# Substitutions in an antibody Fv against UPF0235 protein DGT21_01215

The target is UPF0235 protein DGT21_01215, from the Terrabacteria group.

Target sequence: MAAIRLPLRVTPKASRDEIIGWRNERLAVKVTAPPVEGAANEAVIKLLSKTLKLRASDLSIVSGHNSRDKVIAIDGCDMGQLREKLARALES

Starting Fv, with heavy (HC) and light (LC) chains each numbered sequentially: VH: QVQLQQSGAELSKPGASVKMSCKASGYTSSDDEIHWIKQRPGQGLEWIGYIDEGEGETEYNQNFKDKATLTADKSSSTAYMELSSLTSEDSAVYYCARWLNRIRYWGQGTTLTVSS VL: DIQLTQSPSSLAVSAGDNVTMSCKSSQSLLNSQININLLAWYQQKPGQSPKLLIYWADNRDSGVPDRFTGSGSGTDFTLTISRVQVEDLAIYYCHQTFSGTTFGGGTKLEIK

Computed backbone of the complex, before any changes:
Amino acid sequence: MAAIRLPLRVTPKASRDEIIGWRNERLAVKVTAPPVEGAANEAVIKLLSKTLKLRASDLSIVSGHNSRDKVIAIDGCDMGQLREKLARALES
Amino acid sequence: QVQLQQSGAELSKPGASVKMSCKASGYTSSDDEIHWIKQRPGQGLEWIGYIDEGEGETEYNQNFKDKATLTADKSSSTAYMELSSLTSEDSAVYYCARWLNRIRYWGQGTTLTVSS
Amino acid sequence: DIQLTQSPSSLAVSAGDNVTMSCKSSQSLLNSQININLLAWYQQKPGQSPKLLIYWADNRDSGVPDRFTGSGSGTDFTLTISRVQVEDLAIYYCHQTFSGTTFGGGTKLEIK
């Protein structure tokens, strides 16, 4: 089974790290980290790990290392679990 | 609690421009996406566009690209919409709405009347 | 551009009735990567701003009564209101964010 592939749109240099919601077939996220190579990517992994209660080792960037449009591979949960984690994370 | 406070009612003449505001309060994160929605009297909701208050990224409904200009002032947590070359078709209530997962937080609306 | 077509445009029912309204999309709203339909339902009571009822086609927003039920997938979506109450008098809009942002034309619900 292939890992779940989560498409993101990343906005760097934001005022805080936050998962915003779905738009244009991508999960919009904001990170405070600058758009320098590696920093935004590490911030994205940390944000997803913390917010969705997933281990950072289960998350990897598989596309878009140097792009705001990224794809994250997720191991360690199934689709239903991921939907529930996202719904919880996006409750006010 | 997030609150969006919009500027007061506007009365304008055809051919003029108007600029209205949407101020966010209740959280320090004012760099979320602010969406603008038009509603003419007795009509439905029409999406105008959004602005990302952080970097100023915008996206517009094709029908509003030559009508609306979206800007933001991050330091005051205020988004702005300017409508140009006003006609009677621009008479409407204009809402701003904060995107957080879904459009959940709406301003109270700004009524624009363009009198001929 | 994704177009949303709501039907009926209006209906009038008695308090206590069950009602169903439709939203049809010109394109699928299903994000197949995570199996989420990017469709929401809004209620706009007279003189008020719209209020979110349902997101992801079938998830009620916090504080929304369970008599409001969203269903459907892909291109066909339904909002059902069971045991309609007088305060449900409103226009109901569907809304998509799969590609761009579009509202449906609305369904006006009147209570006799």

The complexes described here are computed models, so every structure and outcome is a prediction rather than a measurement.

## Step 1: HC Thr28→Asn and HC Asp31→Asn

Q: In CDR-H1, Thr28 has no lasting target contact, while Asp31 hydrogen-bonds to target Ser15 and Lys30. Is changing both to asparagine neutral for binding?

A: No, it is predicted to be beneficial, and this design becomes the parent. Both asparagines bond to and rest against target Arg16, and HC Asn31 adds a hydrogen bond to target Glu18. An amide probably suits that acidic neighbour better than aspartate does, though either substitution could supply the gain.

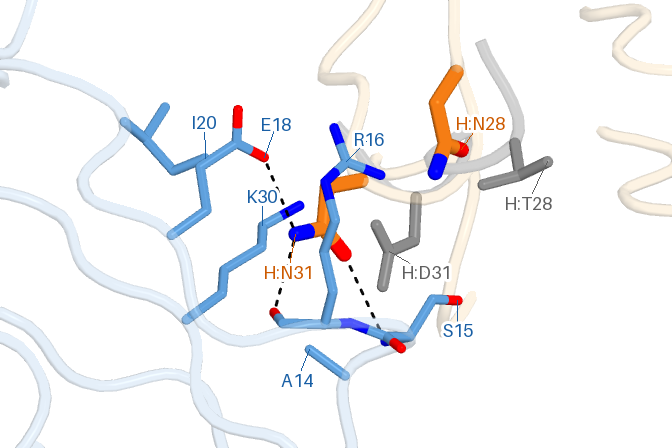
HC Thr28→Asn and Asp31→Asn near target Ser15, Arg16 and Glu18, with old side chains gray, new ones orange and target residues blue. Each close-up shows one of several predicted models, with close polar atoms joined by dashes; the description keeps to bonds found in a majority of the models.

## Step 2: HC Asp52→Ile and LC Asn31→Ser

Q: HC Asp52 forms a salt bridge with target Lys30, and LC Asn31 touches target Trp22 and the Glu25 backbone. How would you characterise binding with isoleucine and serine there?

A: Severely impaired, by prediction, so the parent stays. The variant cannot be placed reliably on the target. Removing the charge partner of target Lys30 is a plausible cause, but the serine may contribute.

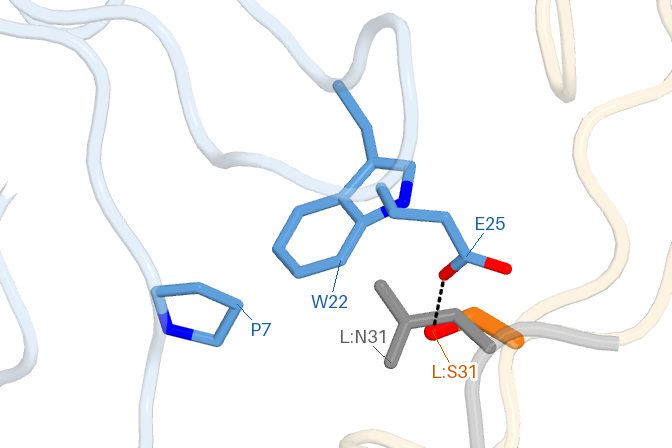
LC Asn31→Ser near target Pro7, Trp22 and Glu25.

## Step 3: HC Asn28→Gly and LC Leu38→Phe

Q: HC Asn28 bonds to target Arg16, and LC Leu38 lies against target Trp22. Would glycine and phenylalanine set this binder back?

A: No, the prediction is more like standing still, and the parent is kept. HC Gly28 only grazes target Arg16, while LC Phe38 keeps the contact with target Trp22. The asparagine's bonds may be dispensable, or offset by a new salt bridge from HC Glu55 to target Lys30.

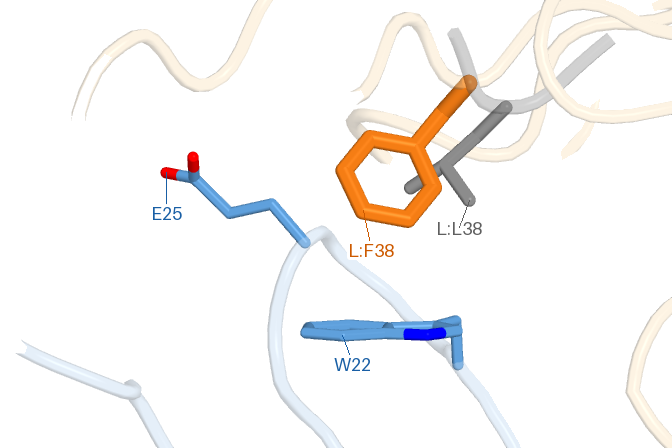
LC Leu38→Phe beside target Trp22 and Glu25.

## Step 4: HC Tyr50→Ser and LC Ile34→Arg

Q: HC Tyr50 leans on and hydrogen-bonds to target Arg23, while LC Ile34 sits against target Trp22 and Met79. Are serine and arginine neutral replacements?

A: No, they are predicted to be highly detrimental and are dropped. No dependable binding pose emerges. Arginine probably brings a charge into a hydrophobic patch, and serine may be too short to replace the tyrosine's contacts.

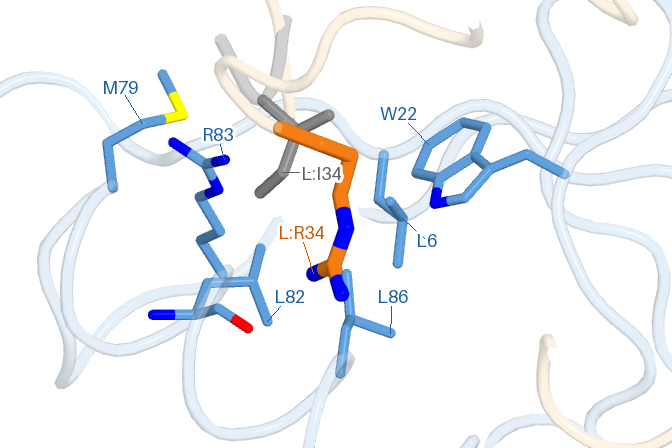
LC Ile34→Arg, laid onto the parent's pose, near target Trp22, Met79 and Arg83.

## Step 5: HC Glu33→Tyr and HC Asn101→Asp

Q: Glu33 in CDR-H1 forms a salt bridge with target Arg23, and Asn101 in CDR-H3 touches target Leu90. What binding outcome do you expect from tyrosine and aspartate?

A: Greatly improved predicted binding, making this the new parent. HC Tyr33 lies against target Ile20 and Lys30, while HC Asp101 meets target Gly21 and hydrogen-bonds to the Trp22 backbone. HC Trp99 and Leu100 also close onto target Ile20. Together, the wider packing and backbone bond seem to outweigh the lost salt bridge.

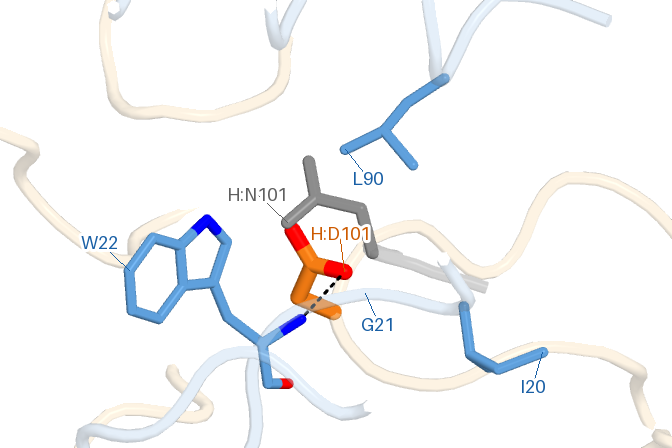
HC Asn101→Asp with target Ile20, Gly21, Trp22 and Leu90.

## Step 6: HC Asp101→Ile and LC Phe98→Met

Q: HC Asp101 bonds to the target Trp22 backbone, and Phe98 in CDR-L3 pairs backbone to backbone with target Glu25. Would isoleucine and methionine be a move backward?

A: Yes, predicted binding worsens sharply, and the parent stands. HC Ile101 touches target Trp22 and Leu90, and LC Met98 still touches target Glu25, but both hydrogen bonds disappear. Nonpolar contact apparently cannot make up for them.

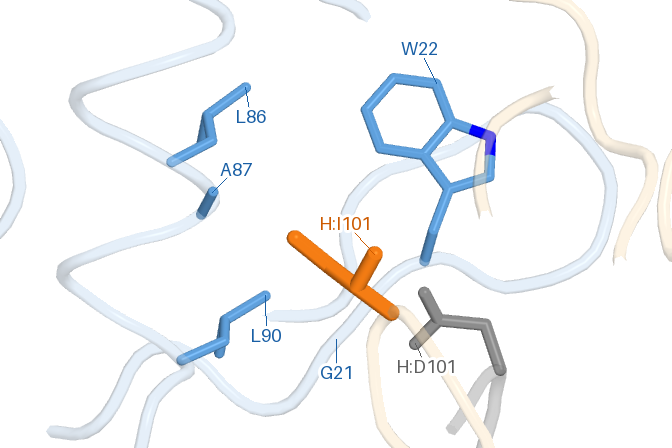
HC Asp101→Ile near target Gly21, Trp22 and Leu90.

## Step 7: LC Gln33→Leu and LC Ile36→Asn

Q: In CDR-L1, Gln33 rests on target Pro7, and Ile36 on target Trp22 and Arg83. Is a switch to leucine and asparagine neutral?

A: No, it is strongly detrimental in the model and is discarded. LC Leu33 spreads over target Leu6, Pro7, Trp22 and Met79, but LC Asn36 holds no stable contact. Losing hydrophobic cover on target Trp22 may be the cost, or the leucine may pull the loop out of position.

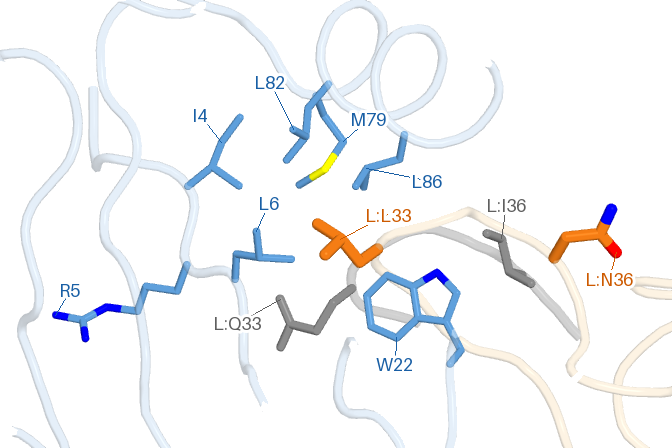
LC Gln33→Leu and Ile36→Asn near target Leu6, Trp22 and Met79, with the parent laid onto the new pose.

## Step 8: LC Asn31→Gln and LC Ile34→Leu

Q: LC Asn31 bonds to the target Glu25 backbone, while LC Ile34 now touches target Trp22, Leu82 and Leu86. How does binding fare with glutamine and leucine?

A: It is predicted to improve, and the variant becomes the parent. LC Gln31 trades the hydrogen bond for contact with target Trp22, and LC Leu34 settles among target Leu6, Trp22 and Leu82. The longer amide and differently branched side chain probably fit better around the tryptophan, though their shares cannot be separated.

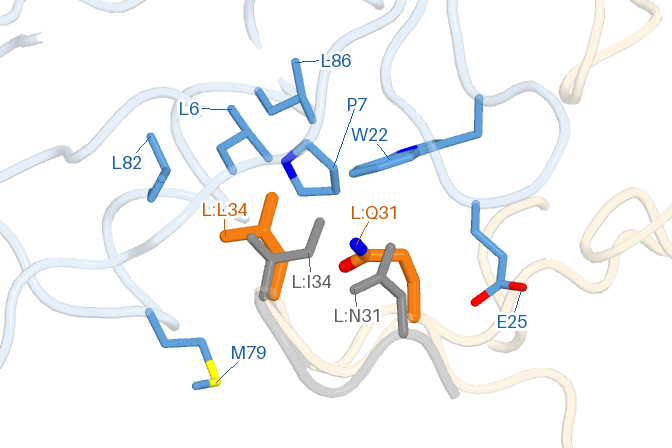
LC Asn31→Gln and Ile34→Leu with target Leu6, Trp22, Glu25 and Leu82.

## Step 9: HC Gly54→Glu and HC Arg104→Lys

Q: Gly54 in CDR-H2 has no persistent contact, and Arg104 in CDR-H3 bonds to the target Leu90 backbone. Would glutamate and lysine lose ground?

A: No, predicted binding holds level, and the parent remains. HC Glu54 gains hydrogen bonds to target Ser15, while HC Lys104 lets go of the target. The gain and loss may cancel.

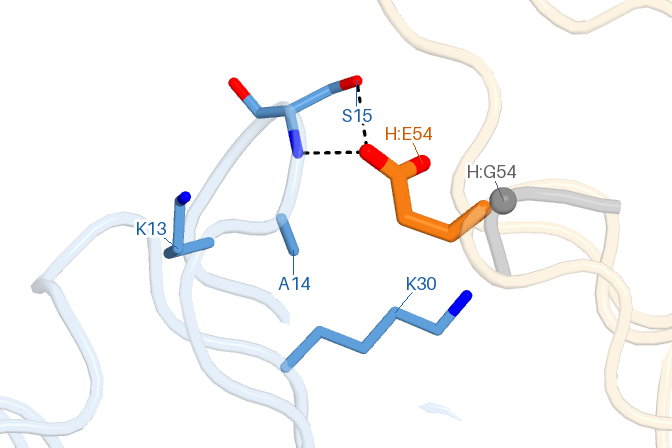
HC Gly54→Glu near target Ala14 and Ser15.

## Step 10: LC Thr97→Ser and LC Phe98→Leu

Q: LC Thr97 just brushes target Asn24, while LC Phe98 touches target Glu25 and bonds to its backbone. Are serine and leucine neutral here?

A: Yes, about neutral in the prediction, so the parent is unchanged. LC Ser97 gives up a marginal contact, and LC Leu98 keeps both interactions with target Glu25. The aromatic ring seems unnecessary while the backbone bond survives.

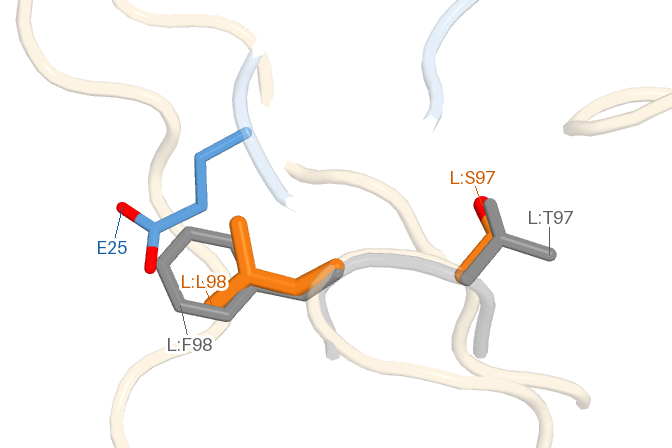
LC Thr97→Ser and Phe98→Leu beside target Glu25.

## Step 11: HC Asn31→Glu and LC Gln33→Leu

Q: HC Asn31 hydrogen-bonds to target Ser15, Arg16, Glu18 and Lys30, and LC Gln33 touches target Arg5 and Pro7. How would you describe binding with glutamate and leucine?

A: Heavily impaired in the model, so neither is kept. HC Glu31 loses the whole network, plausibly because it is longer and repelled by target Glu18. LC Leu33 moves onto target Ile4, Arg5 and Leu6. It also appears in step 7, so it may share the blame.

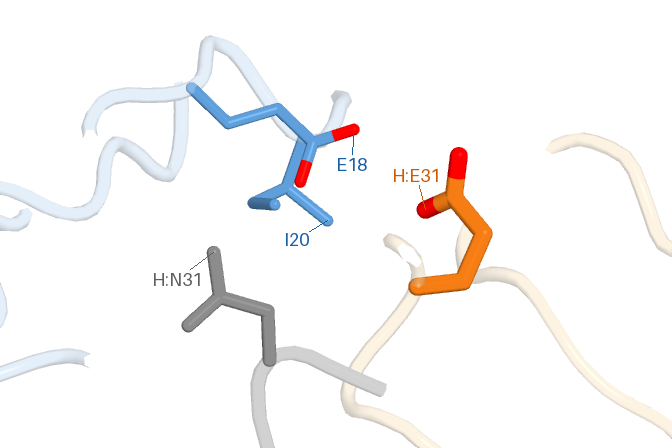
HC Asn31→Glu near target Glu18 and Ile20, with the parent laid onto the new pose.

## Step 12: LC Gln33→Glu and LC Asn35→Gln

Q: LC Gln33 lies against target Arg5 and Pro7, while LC Asn35 touches target Met79 and bonds through its backbone to target Arg83. Would glutamate and glutamine be a setback?

A: No, predicted binding hardly moves, and the parent stays. Both keep their packing partners, and the bond to target Arg83 passes to the LC Leu34 backbone. These positions appear to tolerate similar polar side chains.

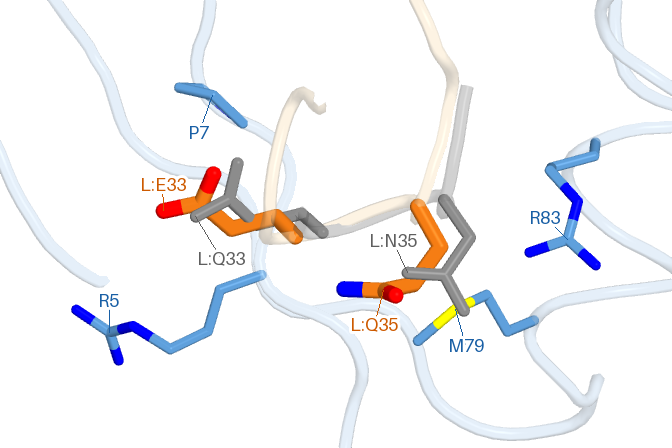
LC Gln33→Glu and Asn35→Gln with target Arg5, Pro7, Met79 and Arg83.

## Step 13: HC Tyr50→Asp and LC Ser99→Gly

Q: HC Tyr50 touches and bonds to target Arg23, and LC Ser99 skims target Asn24. Is introducing aspartate and glycine neutral for binding?

A: Yes, it is predicted to be roughly neutral and is not adopted. LC Gly99 remains peripheral. HC Asp50 forms a salt bridge with target Arg23 as HC Glu57 loses its own, so the arginine may simply exchange partners.

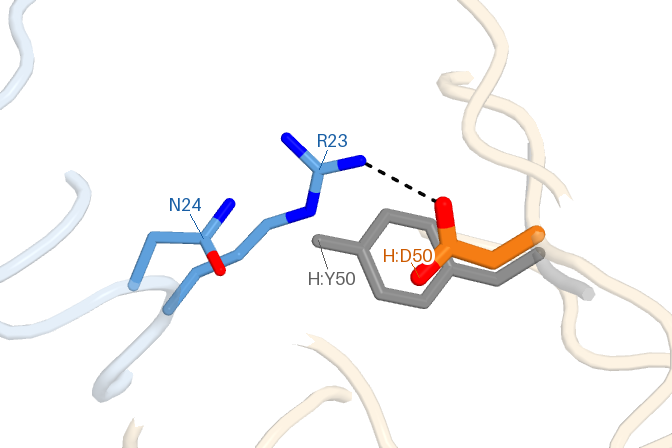
HC Tyr50→Asp beside target Arg23 and Asn24.

## Step 14: HC Ser30→Gly and HC Glu55→Asp

Q: HC Ser30 bonds to target Ser15, while HC Glu55 touches target Thr11 and pairs with target Arg68. What happens to binding with the smaller glycine and aspartate?

A: It is essentially unchanged in the model, and the parent is retained. HC Gly30 loses the hydrogen bond, and HC Asp55 leaves target Thr11 but keeps the salt bridge. Neither lost contact seems to contribute much.

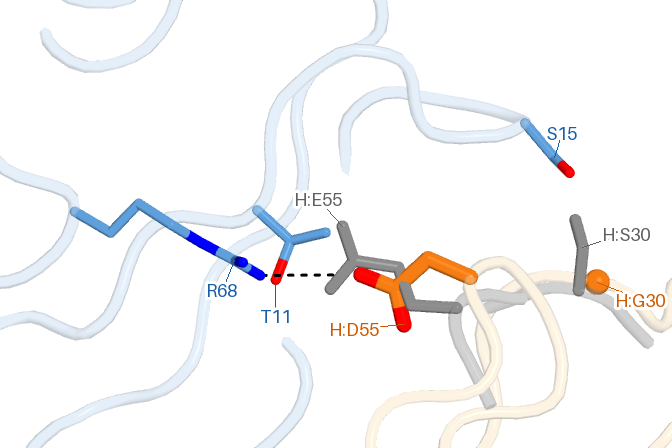
HC Ser30→Gly and Glu55→Asp with target Thr11, Ser15 and Arg68.

## Step 15: HC Glu55→Asp and HC Glu57→Asp

Q: In CDR-H2, Glu55 forms a salt bridge with target Arg68, and Glu57 with target Arg9 and Arg23. Would shortening both to aspartate move the binder backward?

A: No, it stands about still in the prediction, and the parent continues. HC Asp55 holds target Arg68, while HC Asp57 keeps only target Arg23, which HC Glu59 now also reaches. This basic surface seems to accept several arrangements of acids.

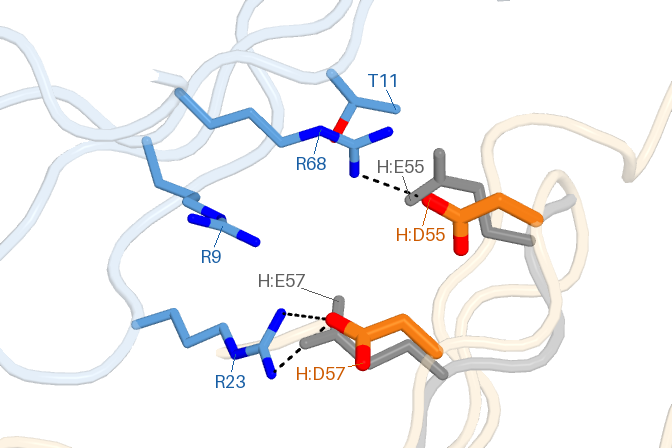
HC Glu55→Asp and Glu57→Asp near target Arg9, Arg23 and Arg68.

## Step 16: LC Leu34→Ile and LC Ile36→Pro

Q: LC Leu34 sits among target Leu6, Trp22 and Leu82, and LC Ile36 touches target Trp22 and Arg83. Are isoleucine and proline neutral substitutions?

A: No, they are predicted to be detrimental and are set aside. LC Ile34 reaches additional residues, but LC Pro36 loses target Arg83. The pose shifts, and HC Asn31 loses its bonds to target Ser15 and Arg16. Proline's rigid backbone may reshape the loop, although undoing part of step 8 could also matter.

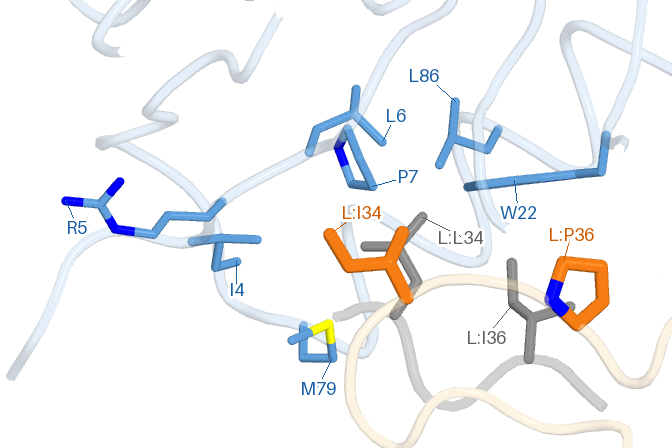
LC Leu34→Ile and Ile36→Pro near target Ile4, Leu6, Trp22 and Met79.

## Step 17: HC Asp32→Tyr and LC Phe98→Ser

Q: HC Asp32 has no regular target partner, and LC Phe98 lies against target Glu25, sharing a backbone bond. How would you characterise binding with tyrosine and serine?

A: Greatly impaired, by prediction, so the parent stays. HC Tyr32 gains a bond to target Glu18, but HC Asn31 and Tyr33 stop packing against target Lys30. LC Ser98 hydrogen-bonds to target Glu25 without the packing or backbone pairing. That pairing also vanishes with methionine yet survives with the tolerated leucine, suggesting it matters, though the bulky tyrosine may do harm too.

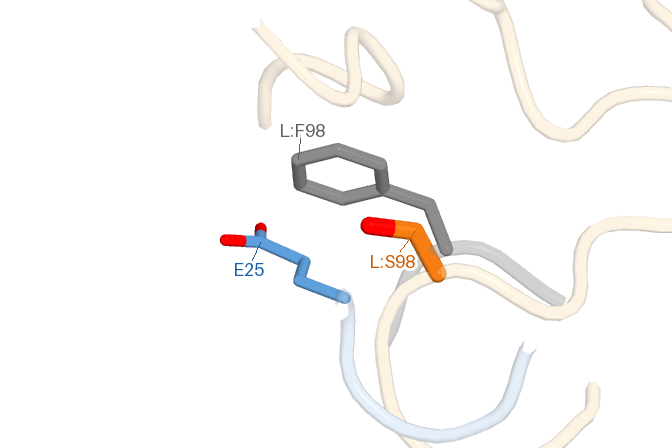
LC Phe98→Ser beside target Glu25.

## The resulting design

The best design comes from step 8 and is predicted to bind far better than the start. It carries HC Thr28→Asn, Asp31→Asn, Glu33→Tyr and Asn101→Asp, with LC Asn31→Gln and Ile34→Leu.

Final sequence: VH: QVQLQQSGAELSKPGASVKMSCKASGYNSSNDYIHWIKQRPGQGLEWIGYIDEGEGETEYNQNFKDKATLTADKSSSTAYMELSSLTSEDSAVYYCARWLDRIRYWGQGTTLTVSS VL: DIQLTQSPSSLAVSAGDNVTMSCKSSQSLLQSQLNINLLAWYQQKPGQSPKLLIYWADNRDSGVPDRFTGSGSGTDFTLTISRVQVEDLAIYYCHQTFSGTTFGGGTKLEIK

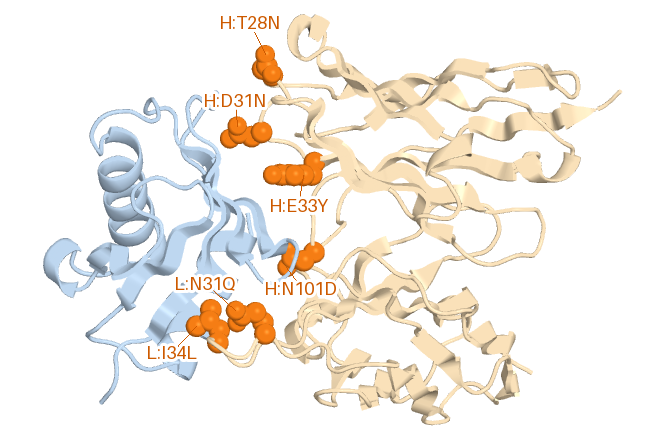
The whole final complex, with the target pale blue, the binder pale orange and side chains that differ from the start as orange spheres.

## What this target wants from a binder

The predictions favor close, largely hydrophobic packing around target Trp22 and the neighbouring helix, supplied by LC Gln31, Leu34, Ile36, Leu38 and Trp56. HC Tyr33, Trp99 and Leu100 extend that cover over target Ile20.

They also favor specific hydrogen bonds: a short, neutral amide at HC 31 beside target Glu18, an acceptor such as aspartate at HC 101 for the target Trp22 backbone, and phenylalanine or leucine at LC 98 to preserve backbone pairing with target Glu25. Acids at HC 52, 55 and 57 complement target Lys30 and the nearby arginines, with either length tolerated at HC 55 and 57.

Since substitutions come in pairs, the warnings are inferences. The models argue against a positive charge at LC 34, asparagine or proline at LC 36, leucine at LC 33, serine at LC 31, methionine or serine at LC 98, an acid at HC 31, and isoleucine at HC 52 or 101. Extra contacts bring no predicted gain when the central packing or hydrogen bonds are lost along the way.